The target is a DUF3303 domain-containing protein from Pseudomonadota.

Target sequence: MLFIVSWSISSANRNSAIERFLKTGGAPPTGVKMLGRWHAVGGASGFGVAEASDPAAIQKWVLEWSDLMTMEVQAALTDEQIAPLLAAAVGKQ

Starting nanobody, numbered sequentially along the chain: EVQLVESGGGLVQPGGSLRLSCAASGFTISDYYMAWFRQAPGKEREFVAESQDEGYTIYGASVVGRFTMSRDDSKNTVYLQMNSLRAEDTAVYYCAARDADGYSSDYDYWGQGTLVTVSS

Backbone model:
């Protein structure tokens, strides 16, 4: 199951978030496979794509960071997963 | 009796290269996320790299583009190829492992470390 994970950091927490990132690499818990991670220019936000079979692993990742930043999680579909749903939606007109 | 044994540390000049090895015994590395950390004197331990299953690797911001982690499951060993070394890379380098099962953020096993000194 794919997830889009995005974050934002307040200026008050910037240094603490940088320090934890340098210490931990921002590595997620086991059970979470990071497929990519991007940092927005400006340094206050970013997003990544992750795969996990259990959303509890994603929630644990969020909880490791929620003291320093706001994280949002969205379940995501590939083109292959969404295509039949889209076809069915317009075919029922 | 799980053991992680690092080797390959030594003295190297700036701009040079070094390859570290970490031999694991008492468990199979294919069941683990394998990682490298480093600690310079008087500083906190810093993340260097972690190999997730199937080849995805996370790199620390200070080493990305210069260091490459790899694994050889047939030898139960992971490697750290360190290129373009700088004085600030001087540290004791530790191998670590965490079980791929469960939702672990802590490392179960640590090696004793190998010293890398980058000096002219």
């Amino acid at each position: 199951m794919l997830f889009i994970v995005s974050w934002s950091i307040s200026s008050a927490n910037r240094n603490s978030a940088i320090e934890r990132f340098l210490k931990t690499g921002g590595a997620p818990p086991t059970g979470v496979k990071m497929l990519g991670r991007w940092h927005a220019v400006g340094g206050a936000s970013g997003f990544g794509v992750a795969e996990a079979s259990d959303p509890a692993a994603i929630q644990k990742w969020v909880l490791e960071w929620s003291d320093l930043m706001t994280m949002e999680v969205q379940a995501a579909l590939t083109d292959e997963q969404i295509a039949p749903l889209l076809a069915a939606a317009v075919g029922k007109q | 009796e799980v053991q992680l044994v690092e080797s390959g540390g030594g003295l190297v000049q700036p701009g040079g290269s070094l390859r570290l090895s970490c031999a694991a015994s008492g468990f199979t590395i294919s069941d683990y996320y394998m990682a490298w950390f480093r600690q310079a004197p008087g500083k906190e331990r810093e993340f260097v790299a972690e190999s997730q299953d199937e080849g995805y690797t996370i790199y620390g911001a200070s080493v990305v583009g210069r260091f490459t982690m790899s694994r050889d499951d047939s030898k139960n060993t992971v490697y750290l190829q360190m290129n373009s070394l700088r004085a600030e890379d001087t540290a004791v380098y530790y191998c670590a492992a965490r079980d791929a099962d469960g939702y672990s953020s802590d490392y179960d096993y640590w090696g004793q470390g190998t010293l890398v000194t980058v000096s002219s």

All structures and effects of edits described here come from computational prediction, not measurement.

## Variant 1: Asp53Asn and Arg98Thr

Given Asp53Asn and Arg98Thr, the binder is predicted to bind far worse than the reference (the best design so far, here the starting one). In the reference, CDR3 Arg98 lies against target Thr30 and hydrogen-bonds to the Pro28 backbone, while CDR2 Asp53 only grazes target Lys33. The variant has no reliable pose. Losing the arginine's reach is a plausible cause, but the edits are not separated.

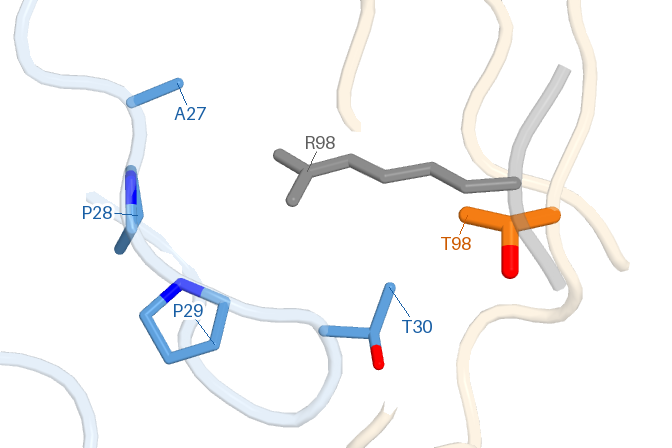
Arg98Thr beside target Pro28 and Thr30, with the old side chain gray, the new one orange and target residues blue. Each close-up shows one of several predicted models, with close polar atoms joined by dashes; only those that persist from model to model count as bonds in the text.

## Variant 2: Ser104Gln

With Ser104Gln, the modelled association with the target seems to improve. This CDR3 position hydrogen-bonds to target Thr30 through its backbone, whether it holds serine or glutamine. Main-chain bonds can survive a change of side chain, but these unchanged contacts do not explain the gain. The variant becomes the reference.

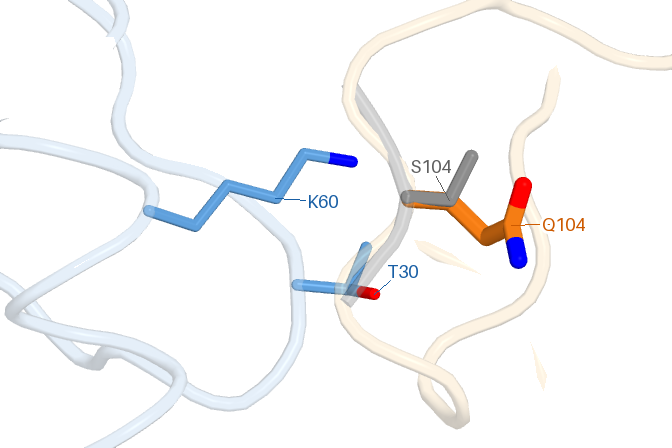
Ser104Gln with target Thr30 and Lys60.

## Variant 3: Tyr103Ile and Ser105Ala

Predicted binding by the Tyr103Ile and Ser105Ala variant trails far behind that of the reference. Binder Tyr103 rests against target Asp54, Ala56 and Ala57 and hydrogen-bonds to Asp54, while binder Ser105 bonds to target Glu64. Each edit removes a hydroxyl suited to an acidic partner, which may be why no dependable complex emerges. Neither is kept.

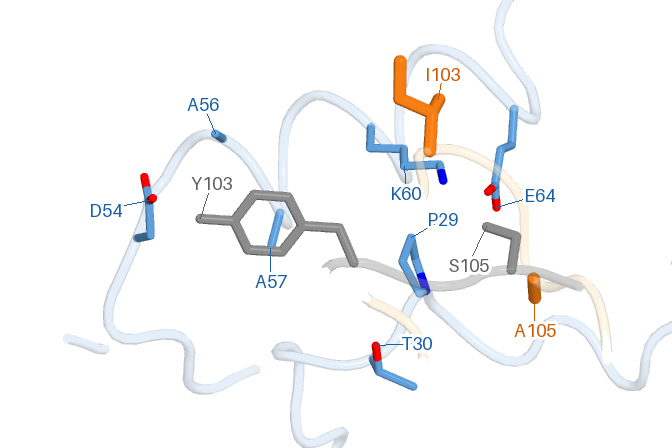
Tyr103Ile and Ser105Ala laid onto the reference pose, near target Asp54, Ala57, Lys60 and Glu64.

## Variant 4: Tyr103Ile

The Tyr103Ile edit alone is predicted to hurt binding severely. The binder's placement is uncertain even with Ser105 intact, so this edit is enough for a large loss in this background. Isoleucine is shorter than tyrosine, branches near the backbone and cannot offer target Asp54 a side-chain hydrogen bond. Any of these could contribute. The reference stands.

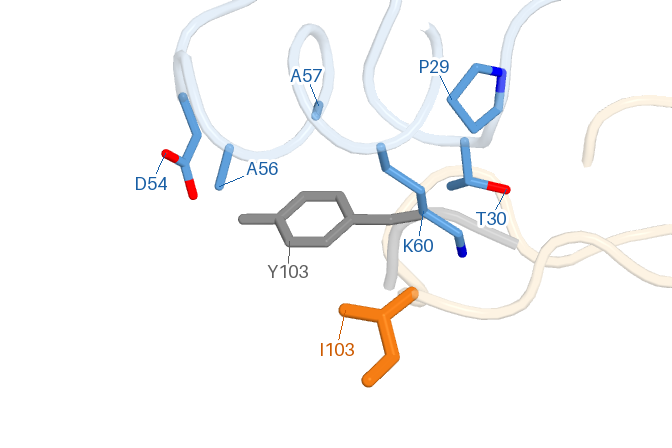
Tyr103Ile with target Asp54, Ala56, Ala57 and Lys60.

## Variant 5: Arg98Trp and Ser105Asp

For Arg98Trp with Ser105Asp, the predicted call is greatly reduced binding. A rigid ring replaces the flexible arginine that reaches the backbone of target Pro28, and a negative charge replaces the hydroxyl facing target Glu64. Poor fit or repulsion could be responsible, but there is no trustworthy pose to inspect. Both edits are dropped.

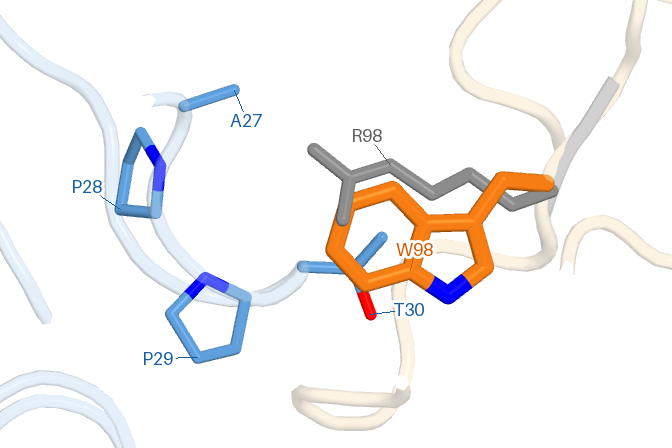
Arg98Trp laid onto the reference pose, beside target Ala27 through Thr30.

## Variant 6: Tyr33Arg and Ala100Gln

The affinity of the Tyr33Arg and Ala100Gln variant is estimated to be higher than that of the reference. In CDR1, Arg33 keeps the tyrosine's contact with target Thr30 and its bond to the Val32 backbone, and adds a bond to the Pro29 backbone. Arginine's several hydrogen-bond donors suit a loop with exposed carbonyls.

Binder Gln100 loses the backbone bond that alanine makes to target Thr30, while binder Gly102 gains one. Binder Tyr103 trades a backbone bond to target Lys60 for packing against it. This comparison cannot divide the credit, and both edits enter the reference.

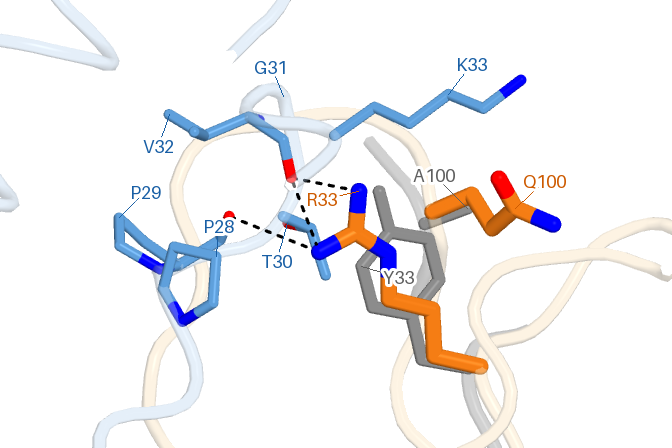
Tyr33Arg and Ala100Gln along target Pro28 through Lys33.

## Variant 7: Arg33Tyr and Gln104Ser

If the binder is given Arg33Tyr and Gln104Ser, it is expected to bind far worse. Binder position 33 loses its bond to the target Pro29 backbone, and binder Asp101 loses a backbone bond to target Thr30, although position 104 keeps its bonds. These reversions leave only Ala100Gln, which evidently cannot sustain the gains alone. The reference is retained.

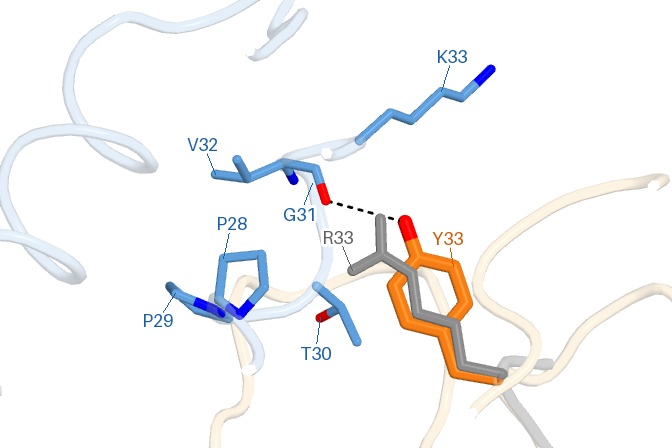
Arg33Tyr with target Pro29, Thr30 and Val32.

## Variant 8: Arg33Tyr and Gly102Ser

With Arg33Tyr and Gly102Ser, the predicted association seems to deteriorate sharply. No convincing pose remains. Besides removing the arginine that reaches target Pro29, the variant adds a side chain where the binder's Gly102 backbone bonds to target Thr30. Glycine may allow a close approach or a turn that serine hinders. Neither edit is carried forward.

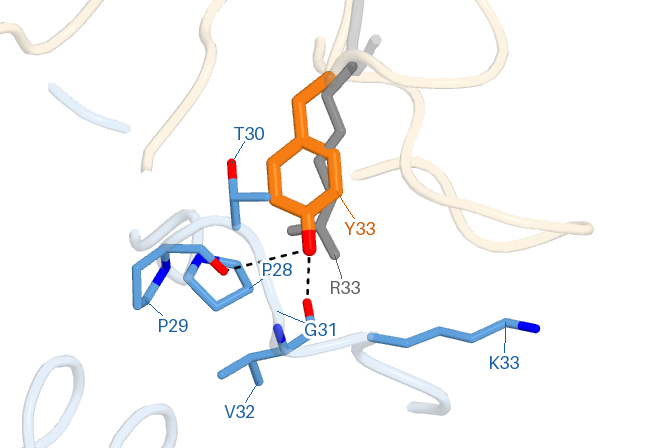
Arg33Tyr beside target Pro28 through Lys33.

## Variant 9: Arg33Tyr

Computed binding by the Arg33Tyr variant trails that of the reference. Tyrosine still meets target Thr30 and Val32 but lacks the Pro29 bond. Elsewhere, binder Phe47 loses a backbone bond to target Leu22, and binder Tyr103 loses packing against target Ala56 and Lys60 while gaining a backbone bond to Thr30.

This isolates a benefit of Arg33, which stays. The larger losses in variants 7 and 8 suggest that Gln104Ser and Gly102Ser each add a cost.

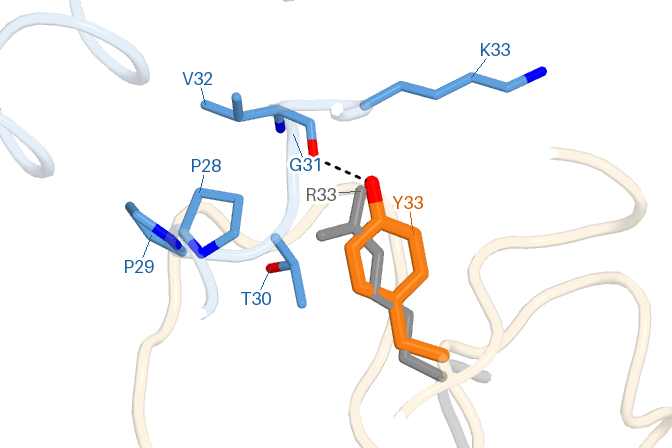
Arg33Tyr near target Pro29, Thr30, Gly31 and Val32.

## Variant 10: Gln52Trp and Ser105Glu

Together, Gln52Trp and Ser105Glu are predicted to hurt binding badly. In the reference, CDR2 Gln52 lies along target strand residues Lys33 and Met34 and hydrogen-bonds to the Met34 backbone. Tryptophan may be too bulky there, while glutamate at binder position 105 may repel target Glu64. The variant cannot be placed with confidence and is set aside.

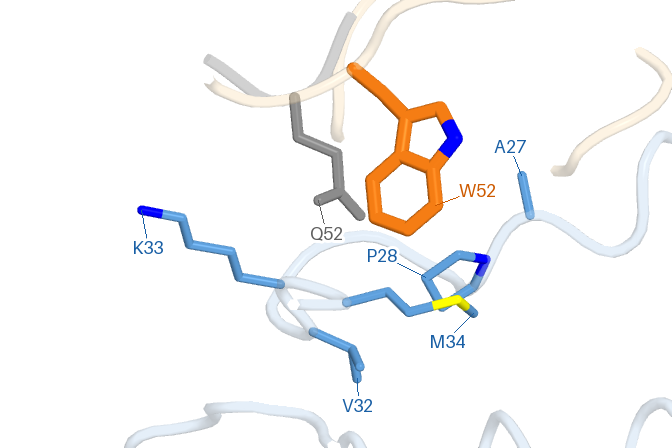
Gln52Trp with target Val32, Lys33 and Met34.

## Variant 11: Asp101Gly and Ser105Asp

For Asp101Gly with Ser105Asp, the prediction is much weaker binding. Binder Asp101 bonds to target Thr30 through its backbone, which glycine could also do, though its flexibility may loosen CDR3. Binder Asp105 again brings an acid toward target Glu64. With the pose unresolved, both explanations are tentative, and the reference stands.

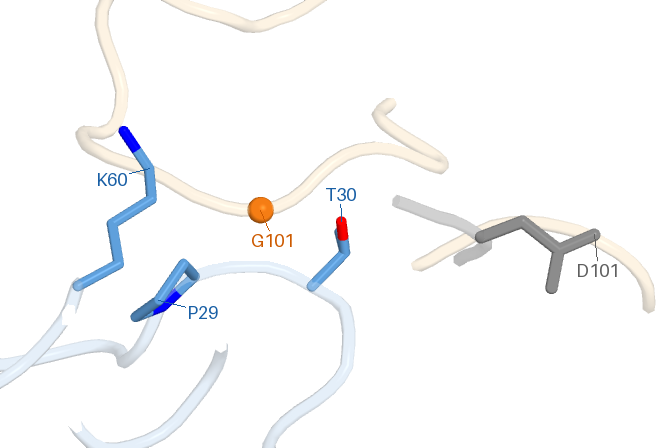
Asp101Gly laid onto the reference pose, near target Pro29, Thr30 and Lys60.

## Variant 12: Arg33Gly and Asp53Ser

The affinity of the Arg33Gly and Asp53Ser variant is estimated to be far below that of the reference. Glycine removes the side chain that bonds to target Pro29 and Val32. Serine removes the charge of binder Asp53, which in this reference forms a salt bridge with target Lys33. Losing these neighbouring anchors probably explains the lack of a reliable pose, and neither edit is kept.

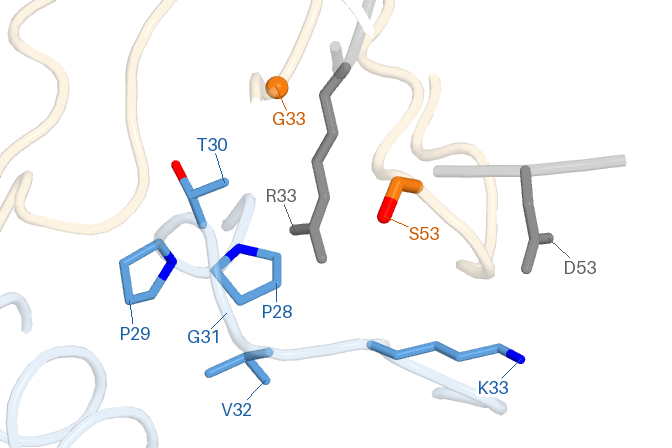
Arg33Gly and Asp53Ser with target Pro29, Thr30, Val32 and Lys33.

## Variant 13: Gln100Pro and Ser105Tyr

Given Gln100Pro and Ser105Tyr, the binder is predicted to bind much worse. Binder Gln100 only brushes target Thr30 and Gly31, but proline could distort the CDR3 backbone around it. Tyrosine retains a hydroxyl, yet probably holds it too far out to reproduce the bond from binder Ser105 to target Glu64. No clear binding mode emerges, and both edits are dropped.

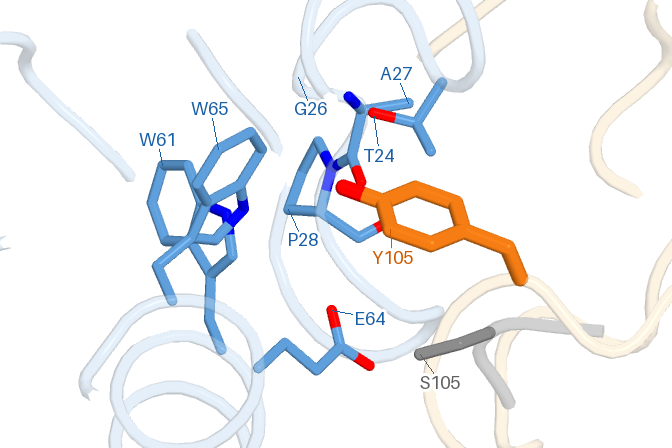
Ser105Tyr laid onto the reference pose, near target Pro28, Trp61, Glu64 and Trp65.

## Variant 14: Tyr56Phe and Gly102Ala

With Tyr56Phe and Gly102Ala, the modelled association seems to deteriorate. In CDR2, Phe56 keeps contact with target Met34 and Leu35 but loses Gly36. In CDR3, positions 101 and 102 both lose their backbone bonds to target Thr30. As in variant 8, a side chain at 102 may disturb the loop, although that edit is not isolated. The reference is unchanged.

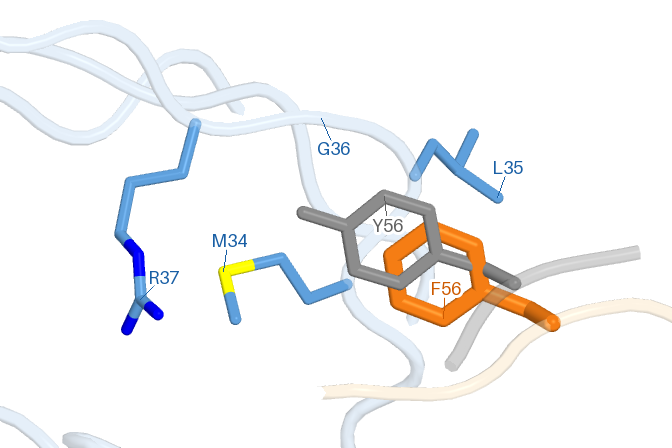
Tyr56Phe beside target Met34 through Arg37.

## Variant 15: Tyr103Leu

Predicted binding by the Tyr103Leu variant resembles that of the reference. Leucine keeps the packing against target Ala56, Ala57 and Lys60 but gives up Asp54, and binder Asp101 loses its bond to target Thr30. Nonpolar contact with this helix therefore seems sufficient here, without a ring or hydroxyl. The reference keeps Tyr103.

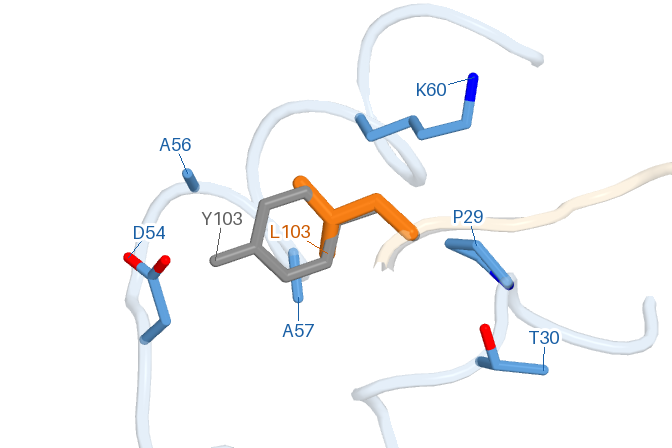
Tyr103Leu with target Asp54, Ala56, Ala57 and Lys60.

## Variant 16: Gln100Ala and Ser105Lys

The Gln100Ala and Ser105Lys pair is predicted to hurt binding greatly. Lysine could in principle pair with target Glu64, yet the variant has no credible pose. Earlier designs dock with alanine at binder position 100, so suspicion falls on the lysine, which may be too long for the space serine occupies. Neither edit is adopted.

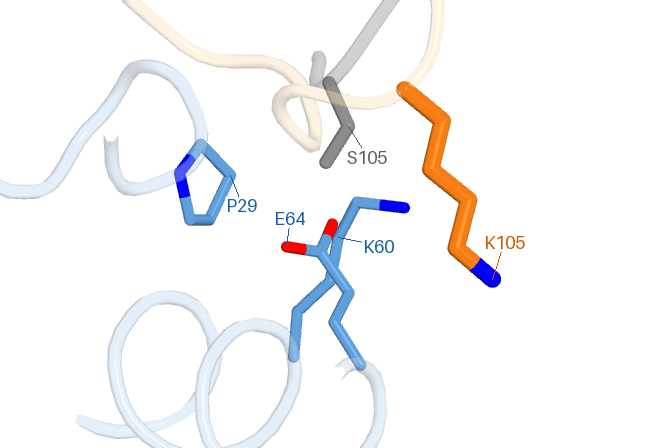
Ser105Lys laid onto the reference pose, near target Pro29, Lys60 and Glu64.

## Variant 17: Tyr56Ser and Tyr103Ile

For Tyr56Ser with Tyr103Ile, the predicted call is greatly enhanced binding. Binder Ser56 gives up the tyrosine's packing along target Met34, Leu35 and Gly36, and only skims Lys33 and Met34. Binder Ile103 sits against target Ala56, Ala57 and Lys60 without reaching Asp54. Binder Arg33, Phe47 and Asp101 also lose bonds to target Pro29, Leu22 and Thr30, respectively, so the contacts do not explain the gain.

The same Tyr103Ile edit is very costly in variant 4, which lacks Arg33, Ser56 and Gln100. Its effect appears to depend on the background, perhaps because a smaller residue at 56 lets the binder settle differently. Both edits join the reference.

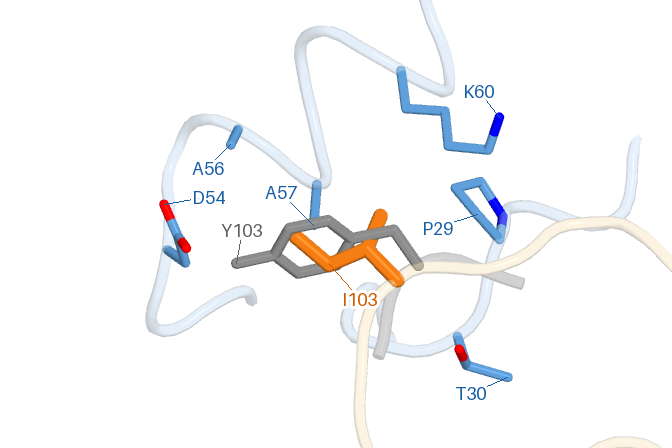
Tyr103Ile beside target Asp54, Ala56, Ala57 and Lys60.

## Variant 18: Ser56Gly

The Ser56Gly variant's affinity is estimated to be lower than that of the reference. Glycine makes no consistent target contact, and nearby binder Asp53 exchanges its salt bridge with target Lys33 for a backbone hydrogen bond. Serine may help hold CDR2 in a shape that supports the charge pair, and it stays.

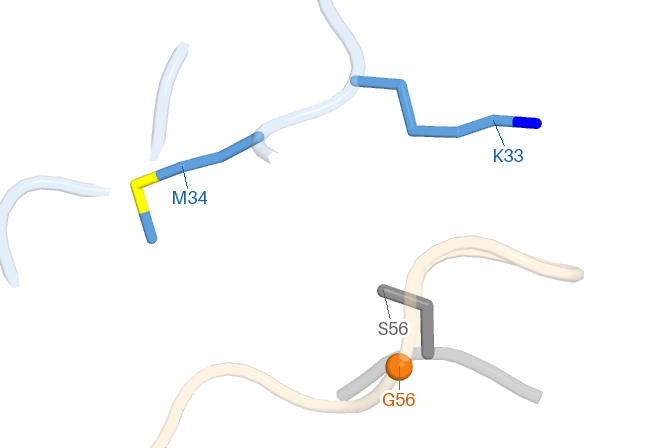
Ser56Gly with target Lys33 and Met34.

## What the predictions favor

The best design is variant 17, predicted to bind far better than the start and modelled with a confident interface. It carries Tyr33Arg, Tyr56Ser, Ala100Gln, Tyr103Ile and Ser104Gln.

Final sequence: EVQLVESGGGLVQPGGSLRLSCAASGFTISDYRMAWFRQAPGKEREFVAESQDEGSTIYGASVVGRFTMSRDDSKNTVYLQMNSLRAEDTAVYYCAARDQDGIQSDYDYWGQGTLVTVSS

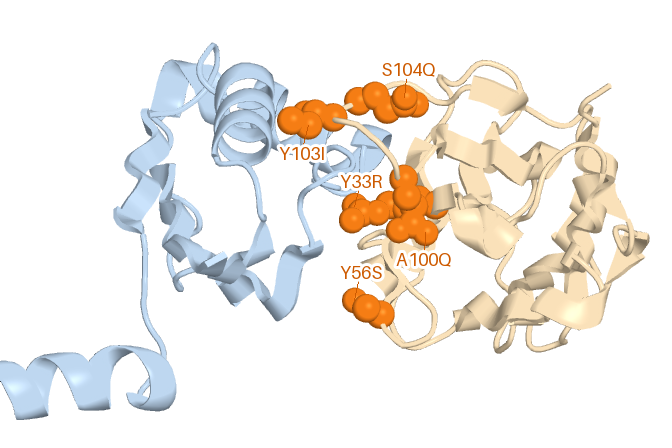
The final complex, with the target pale blue, the binder pale orange and side chains that differ from the start as orange spheres.

The predictions favor a binder that hydrogen-bonds to the target loop from Pro28 to Val32. Arginines at binder positions 33 and 98 reach its backbone and lie against Thr30, while the main chain of binder Gly102 and Gln104 bonds to that same threonine. Single edits support arginine over tyrosine at 33 and glutamine over serine at 104. The case for Arg98 and Gly102 rests on paired edits.

Along the target strand, the favored design uses the amide of binder Gln52 for the Met34 backbone and the acid of binder Asp53 for Lys33. Serine is preferred to glycine at binder position 56. Position 103 suits a hydrophobic side chain against target Ala56, Ala57 and Lys60, though isoleucine succeeds only in the background with Arg33, Ser56 and Gln100. Binder Glu44 pairs with target Lys23, Phe47 covers target Thr24, Gly25 and Ala27, and Ile58 meets target Ala27 and Met34, but no variant tests these three positions.

The predictions argue against replacing binder Arg98, adding a side chain at 102, or changing the small hydroxyl of Ser105 opposite target Glu64. Every variant with alanine, aspartate, glutamate, tyrosine or lysine at 105 fares far worse, though each also carries a second edit.